# Mutating a minibinder against a Bacteroidales peptidase-domain protein

The target is a peptidase S24/S26A/S26B/S26C domain-containing protein from Bacteroidales.

Target sequence: MRGTALKSISNGMLFSEVRRLIGEGRQVTLLSKGYSMLPFIVGGRDSVLLEPCRDVAVYDILLCEISPGRYVIHRLVGIDGGTLTLMGDGNLMATEHCSRADVVAKVVGIVRPDGRNIDCCSASERRKARLWLRLLPLRRFLLALWRRTHRSLLQD

Starting minibinder: DDEDKFDEEDIKKLKKFIDKLEKAVKRNGSKALKILLKLLKVVQAYIEKDVEFNKEEIQIEEYIIN

Co-folded model of the target and the binder:
């Protein structure tokens, strides 16, 4: 019980603090977790640089509260009226839907352990994101190759 | 990884896509299409190896049971 309760409280406290700092106009750096944004973000290796989100555009990577207490860092793949559609780059079918009000922050950078910072807002990164979305029918195959060639990054 | 396990239907799908891509590369092959083709052929090789291994496991189990 203690481990489960600590995990839930820790996530809630973390994102409350993120919201506070973002609300003050500050940047926040978080170590990413999980693999739902492969191949672009590797949990445990990469950190994400968060900024206040003024406007959203398709292909942005957003931190969103998609339901009470549940947060994702996923790619914006569609905007239809007031509804945002999010999808992890590593997901094959699952999407999430939320509103602009559910957006906590924009990911503007991916920071590697060696200090390299990938500008998510650059034209180059946006072209890569667009291509990756267009390759969705092949994504399963491409991710399988990626995981095979990057096994050391996929720790238990 | 169970998500990385492939079957004969996956091989058929990949072969069809590779065939179409090979024709596109011969006609108007950009550098990006050629790189994608190379990557998919690598995927094809490792998928075919995994599927063949799984066939051998199934046959061995059937023999032992029978």
């Amino acid at each position: 019980m203690r481990g489960t309760a600590l995990k839930s409280i820790s996530n809630g406290m973390l994102f409350s603090e993120v919201r506070r700092l973002i609300g003050e106009g500050r940047q926040v750096t978080l170590l990413s977790k999980g693999y739902s944004m492969l191949p672009f973000i590797v949990g445990g290796r990469d950190s994400v640089l968060l900024e206040p989100c003024r406007d959203v555009a398709v292909y942005d990577i957003l931190l969103c509260e998609i339901s009470p207490g549940r947060y994702v860092i996923h790619r914006l793949v569609g905007i239809d009226g007031g509804t945002l559609t999010l999808m992890g780059d590593g997901n094959l079918m699952a999407t999430e839907h939320c509103s602009r009000a559910d957006v906590v922050a924009k990911v503007v950078g991916i920071v590697r352990p060696d200090g390299r910072n990938i500008d998510c807002c650059s034209a180059s990164e946006r072209r890569k994101a667009r291509l990756w979305l267009r390759l969705l029918p092949l994504r399963r195959f491409l991710l399988a190759l990626w995981r095979r060639t990057h096994r050391s990054l996929l720790q238990d | 990884d169970d998500e990385d396990k492939f079957d004969e239907e996956d091989i058929k799908k990949l072969k069809k896509f590779i065939d179409k891509l090979e024709k596109a590369v011969k006609r108007n092959g950009s550098k990006a299409l050629k790189i994608l083709l190379k990557l998919l052929k690598v995927v094809q090789a490792y998928i075919e190896k995994d599927v063949e291994f799984n066939k051998e496991e199934i046959q061995i189990e059937e023999y032992i049971i029978n």

Every structure and effect on binding here is computed from a prediction of the interface, and none is measured.

## 1. Leu39Tyr

Leu39Tyr leaves predicted binding about unchanged. In the parent, the starting design, Leu39 in the second helix rests against target Leu145. The mutant cannot be placed reliably on the target, so what the larger ring touches is unknown. Leucine stays.

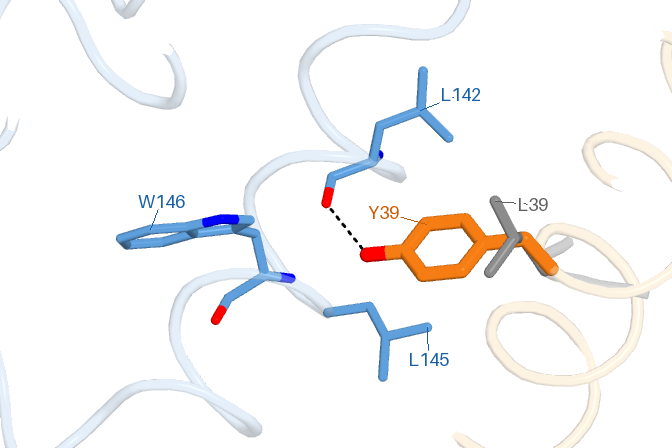
Leu39Tyr near target Leu142, Leu145 and Trp146, with the old side chain gray, the new one orange and target residues blue. The close-ups each come from a single predicted structure, whose polar contacts are dashed; the text counts only contacts that most of the models share.

## 2. Asp10Gln

Asp10Gln is predicted to weaken binding. Asp10, in the binder's first helix, forms a salt bridge with target Arg140. Glutamine can hydrogen-bond but has no charge, which may explain the loss, although the mutant's binding mode is uncertain.

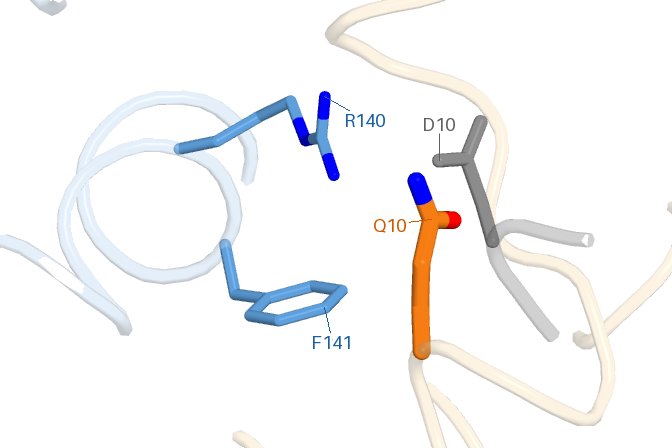
Asp10Gln with target Arg140 and Phe141.

## 3. Phe6Leu

Predicted binding is reduced by Phe6Leu. From the binder's N-terminal loop, Phe6 lies against target Arg140, Phe141 and Ala144. The mutant has no dependable modelled arrangement, but a smaller, branched side chain probably covers this patch less well than a flat ring.

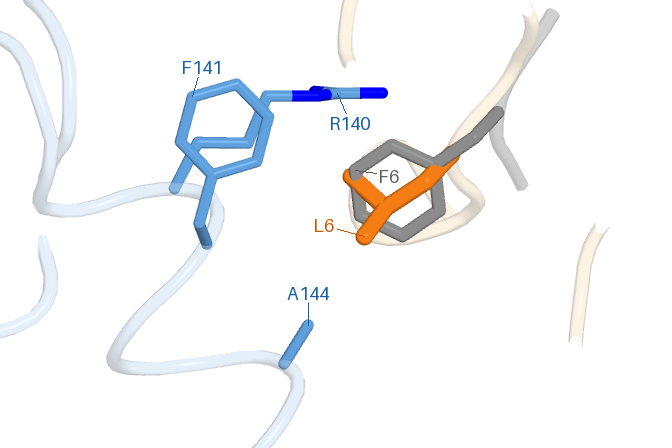
Phe6Leu beside target Arg140, Phe141 and Ala144.

## 4. Asp10Ile

Asp10Ile gives a predicted loss. Isoleucine offers target Arg140 neither a charge nor a side-chain hydrogen bond in place of the salt bridge. Its actual contacts remain unresolved.

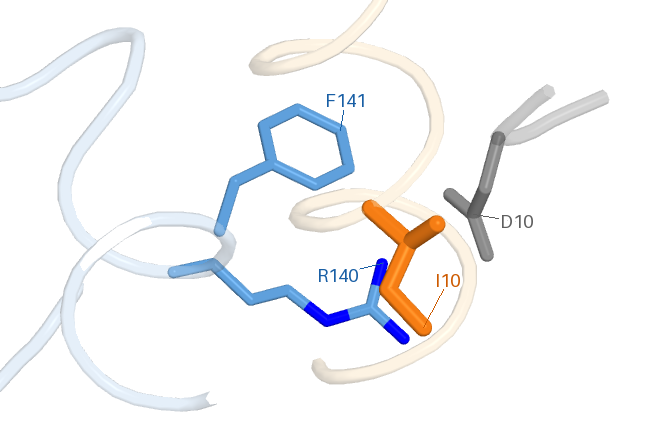
Asp10Ile laid onto the parent's pose, with target Arg140 and Phe141.

## 5. Asp10Ser

With Asp10Ser, the modelled interaction gets weaker. Serine is small and polar, so excess bulk is an unlikely common cause of the losses here. The missing charge opposite target Arg140 fits better, though this mutant's placement is also uncertain.

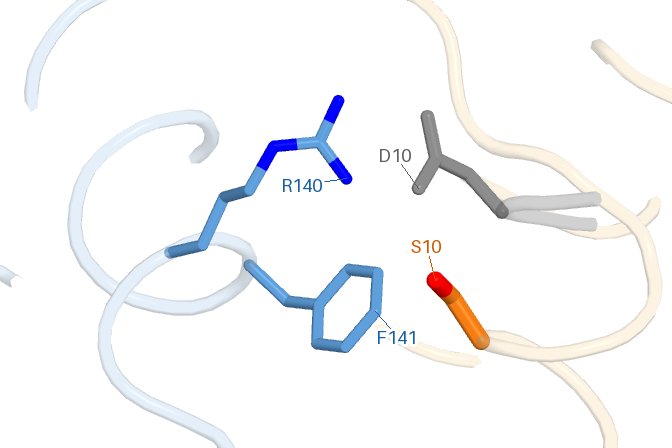
Asp10Ser near target Arg140 and Phe141.

## 6. Asp10Leu

Asp10Leu is predicted to destabilize the complex, and again no reliable pose emerges. Leucine suits a helix well but cannot pair with target Arg140. Polar and hydrophobic replacements alike point to a need for negative charge, and the parent keeps Asp10.

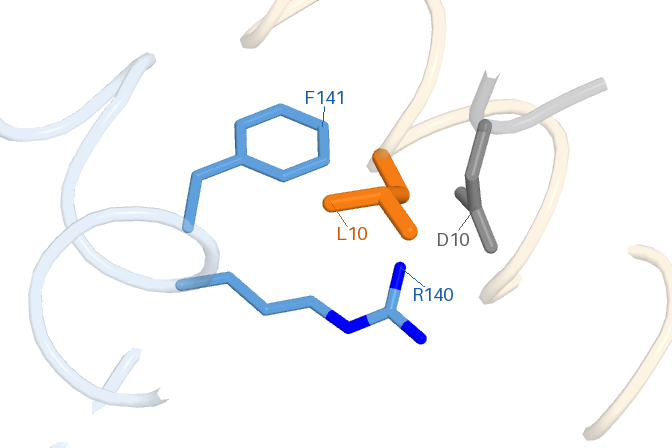
Asp10Leu superposed on the parent's pose, with target Arg140 and Phe141.

## 7. Glu3Pro

Glu3Pro is predicted to strengthen binding. Glu3, in the binder's N-terminal loop, only grazes target Arg140, whereas Pro3 makes a backbone hydrogen bond to it. Proline restricts backbone rotation and may hold the loop in a shape suited to that bond. This mutant becomes the parent.

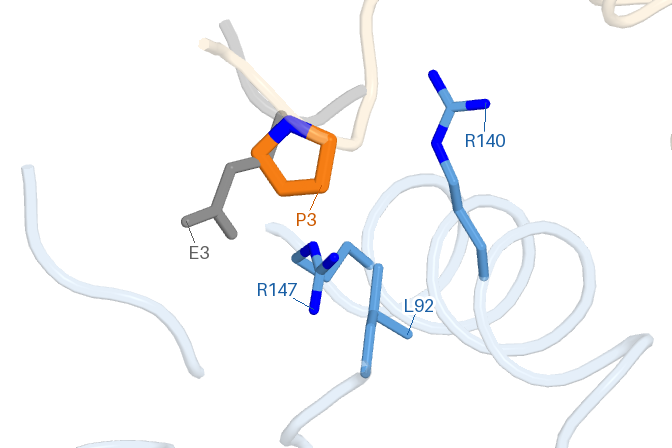
Glu3Pro with target Leu92, Arg140 and Arg147.

## 8. Phe17Tyr

Phe17Tyr brings a predicted gain and is carried forward. In the binder's first helix, either ring sits against target Pro137 and Leu138. Tyrosine preserves that packing and adds a hydroxyl, but the unchanged contacts do not explain the improvement.

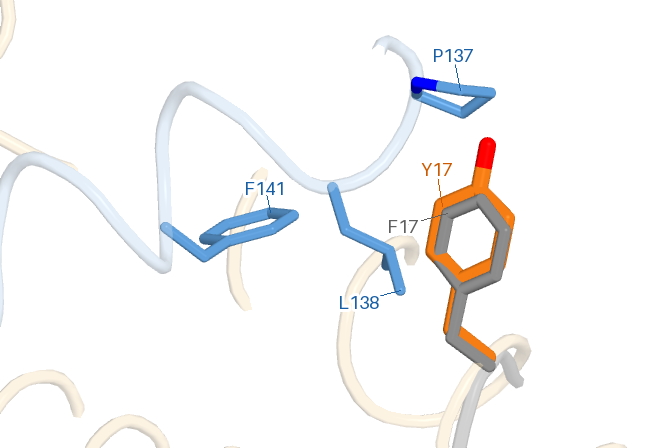
Phe17Tyr beside target Pro137, Leu138 and Phe141.

## 9. Asp50Glu

Predicted binding is improved by Asp50Glu. Both acids form a salt bridge from the binder's second helix to target Arg148, but the surroundings change. Binder Asp4 gains a salt bridge and a backbone hydrogen bond with Arg148, while Asp4 and binder Tyr46 lose their contacts with target Ala144.

Glutamate's extra methylene may let the arginine settle where both binder acids can reach it. Glu50 joins the parent.

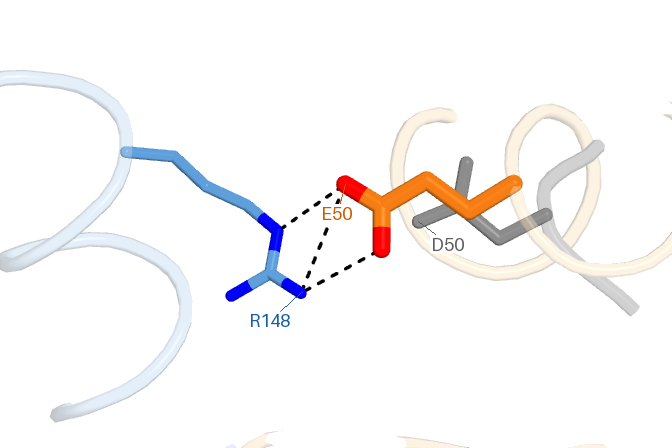
Asp50Glu with target Arg148.

## 10. Glu62Tyr

Glu62Tyr causes a large predicted loss. Neither residue, late in the binder's second helix, makes lasting contact with the target. Elsewhere, binder Leu36 loses target Leu138 and binder Val42 gains target Leu145. These changes do not readily explain so large an effect, which may be indirect. Glu62 stays.

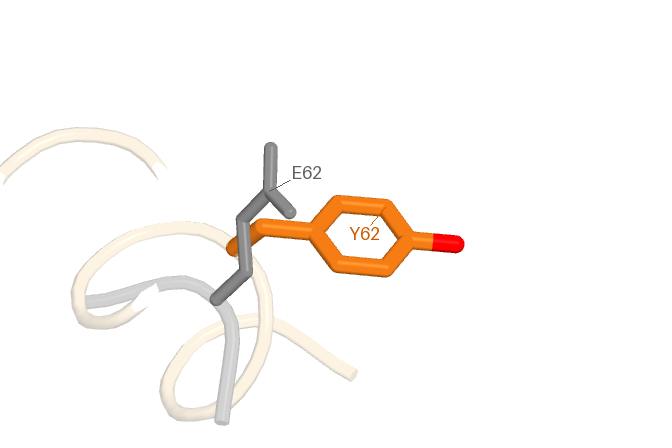
Glu62Tyr with the parent laid onto the mutant's pose and no target residue near enough to draw.

## 11. Leu36Ala

Leu36Ala is predicted to weaken binding sharply. Leu36, in the binder's second helix, nestles against target Leu138 and Leu142, and alanine holds neither contact. The methyl group is probably too short to cover this hydrophobic surface. New packing between binder Val42 and target Leu145 does not compensate, and Leu36 is retained.

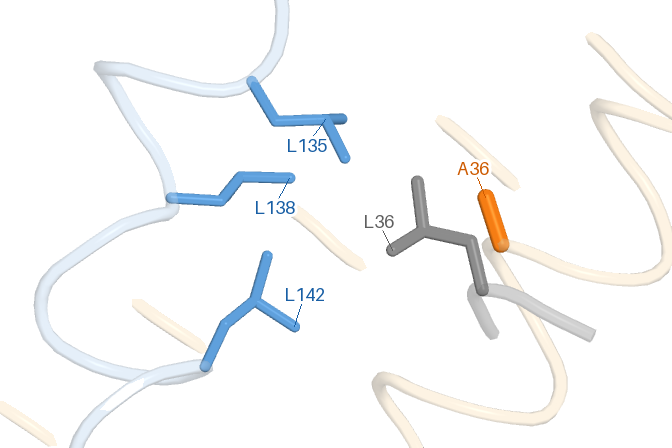
Leu36Ala with target Leu135, Leu138 and Leu142.

## 12. Val42Lys

The modelled interaction gets stronger with Val42Lys. Val42, in the binder's second helix, hardly reaches target Leu145, whereas Lys42 packs against it. Lysine's long hydrocarbon stem can plausibly cover the leucine while its charged tip stays in water. This mutant is the new parent.

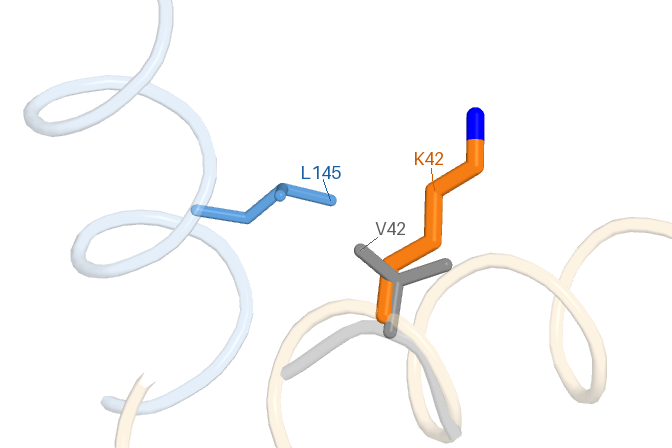
Val42Lys beside target Leu145.

## 13. Gln59Val

Gln59Val makes no clear difference to predicted binding. Neither side chain engages the target steadily from this part of the binder's second helix, so the added hydrophobicity has no evident partner. The parent keeps Gln59.

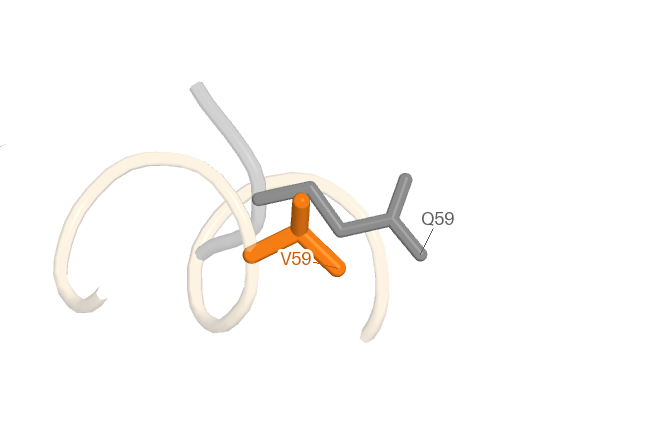
Gln59Val, with no target residue close enough to show.

## 14. Glu61Pro

Predicted binding is essentially unchanged by Glu61Pro. Binder position 61 has no persistent target contact before or after, although binder Leu39 picks up target Leu142. Proline usually disrupts helices, but may be tolerated this near the chain's end. It is not adopted.

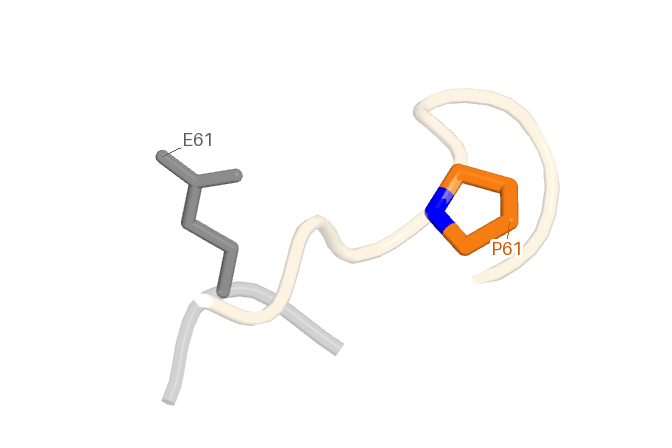
Glu61Pro with the parent superposed on the mutant's pose and no target residue within drawing range.

## 15. Glu50Gly

Glu50Gly is predicted to destabilize the complex greatly. The salt bridge from binder position 50 to target Arg148 disappears and the pose shifts. Binder Asp4 loses both bonds to Arg148 and rests on target Ala144, while binder Tyr46 leaves target Leu145.

Binder Glu52 now pairs with Arg148 and binder Phe53 meets Leu145, without making up the loss. Glu50 appears to organize this region, and glycine may also loosen the helix. Glu50 stays.

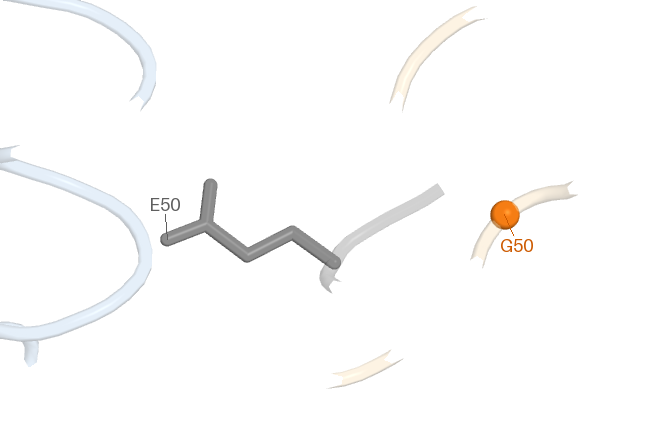
Glu50Gly with the parent laid onto the mutant's pose and no target residue near enough to draw.

## 16. Leu14Tyr

Predicted binding falls steeply with Leu14Tyr. Leu14, in the binder's first helix, contacts target Phe141, and tyrosine reaches target Leu138 as well. Binder Asp10 also gains Phe141, and binder Asp4 gains target Ala144.

However, binder Tyr17 loses Phe141, binder Leu36 loses Leu138, and Asp4 loses its salt bridge to target Arg148. The larger ring seems to win contacts by displacing its neighbours. The parent keeps Leu14.

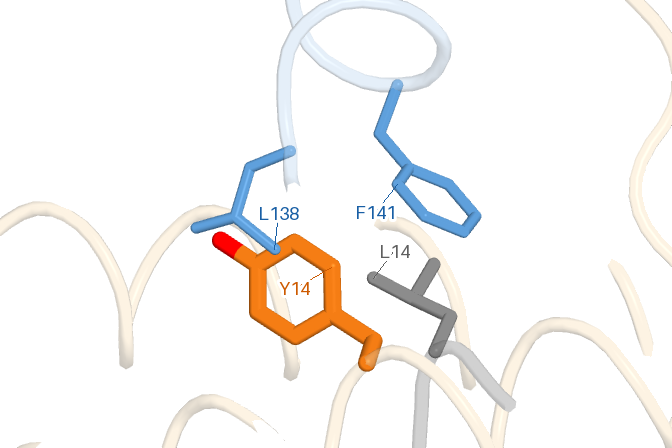
Leu14Tyr with target Leu138 and Phe141.

## 17. Lys5His

Lys5His is about neutral for predicted binding. Both residues hydrogen-bond to target Arg140 through the backbone of the binder's loop, which probably explains why the side chain matters little. Lys5 stays.

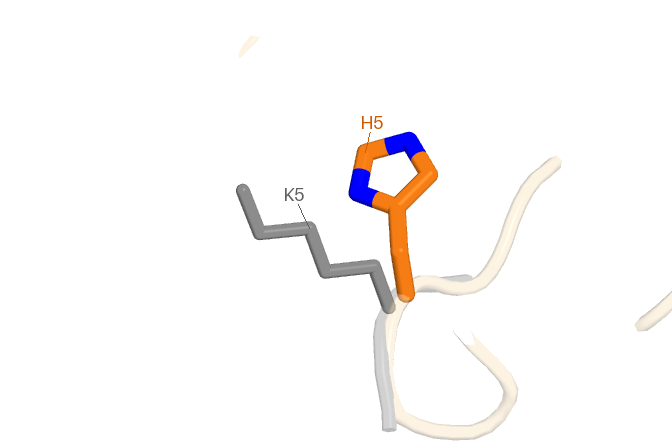
Lys5His, with no target residue close enough to show.

## 18. Tyr46Trp

With Tyr46Trp, the modelled interaction gets much weaker. Tyr46, in the binder's second helix, lies against target Leu145 and Arg148. Tryptophan keeps Arg148 but trades Leu145 for target Ala144. Binder Asp4 also moves onto Ala144, losing both bonds to Arg148, and binder Tyr17 loses target Phe141. The bulkier indole probably disturbs the fit around the arginine, and Tyr46 is retained.

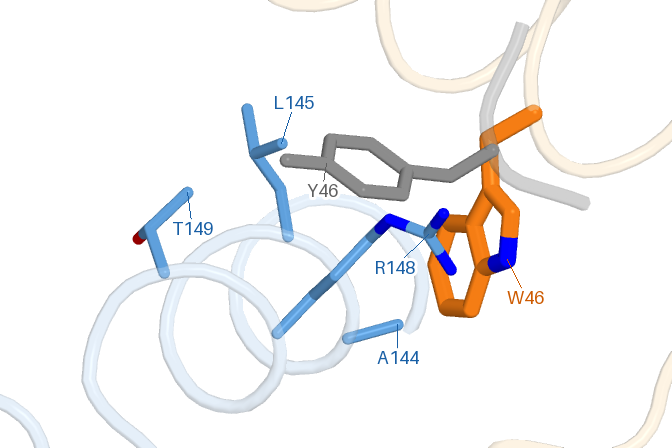
Tyr46Trp among target Ala144, Leu145, Arg148 and Thr149.

## The resulting design

The best design is mutant 12, which carries Glu3Pro + Phe17Tyr + Val42Lys + Asp50Glu. Its predicted binding is greatly improved over the start, and its interface is modelled with confidence.

Final sequence: DDPDKFDEEDIKKLKKYIDKLEKAVKRNGSKALKILLKLLKKVQAYIEKEVEFNKEEIQIEEYIIN

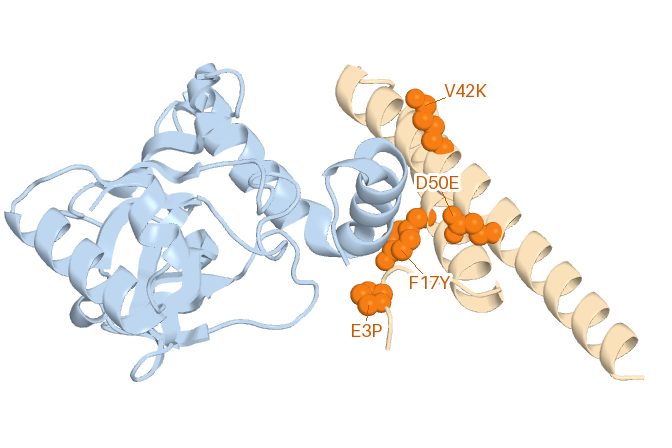
The final complex, with the target pale blue, the binder pale orange and side chains that differ from the start as orange spheres.

## What the predictions favor for this target

The site is a helical hydrophobic patch, formed by target Leu138, Phe141, Leu142, Ala144 and Leu145, with an arginine on either side. The predictions favor an acid for each arginine. Binder Asp10 pairs with target Arg140, which also takes backbone hydrogen bonds from binder Pro3 and Lys5. Target Arg148 pairs with binder Asp4 and Glu50, and glutamate is preferred to aspartate at position 50.

On the patch, the predictions favor closely fitted side chains: aromatic rings at binder Phe6, Tyr17 and Tyr46, leucines at 14 and 36, and the long stem of Lys42. Binder Leu39, Leu40 and Val43 complete the packing, though the last two are untested.

The changes to avoid are removing the charge at binder positions 10 or 50, shrinking Phe6 or Leu36, and enlarging Leu14 or Tyr46. Distance from the target is no guarantee of tolerance: the mutations at binder positions 59 and 61 are about neutral, yet tyrosine at 62 brings a large predicted loss.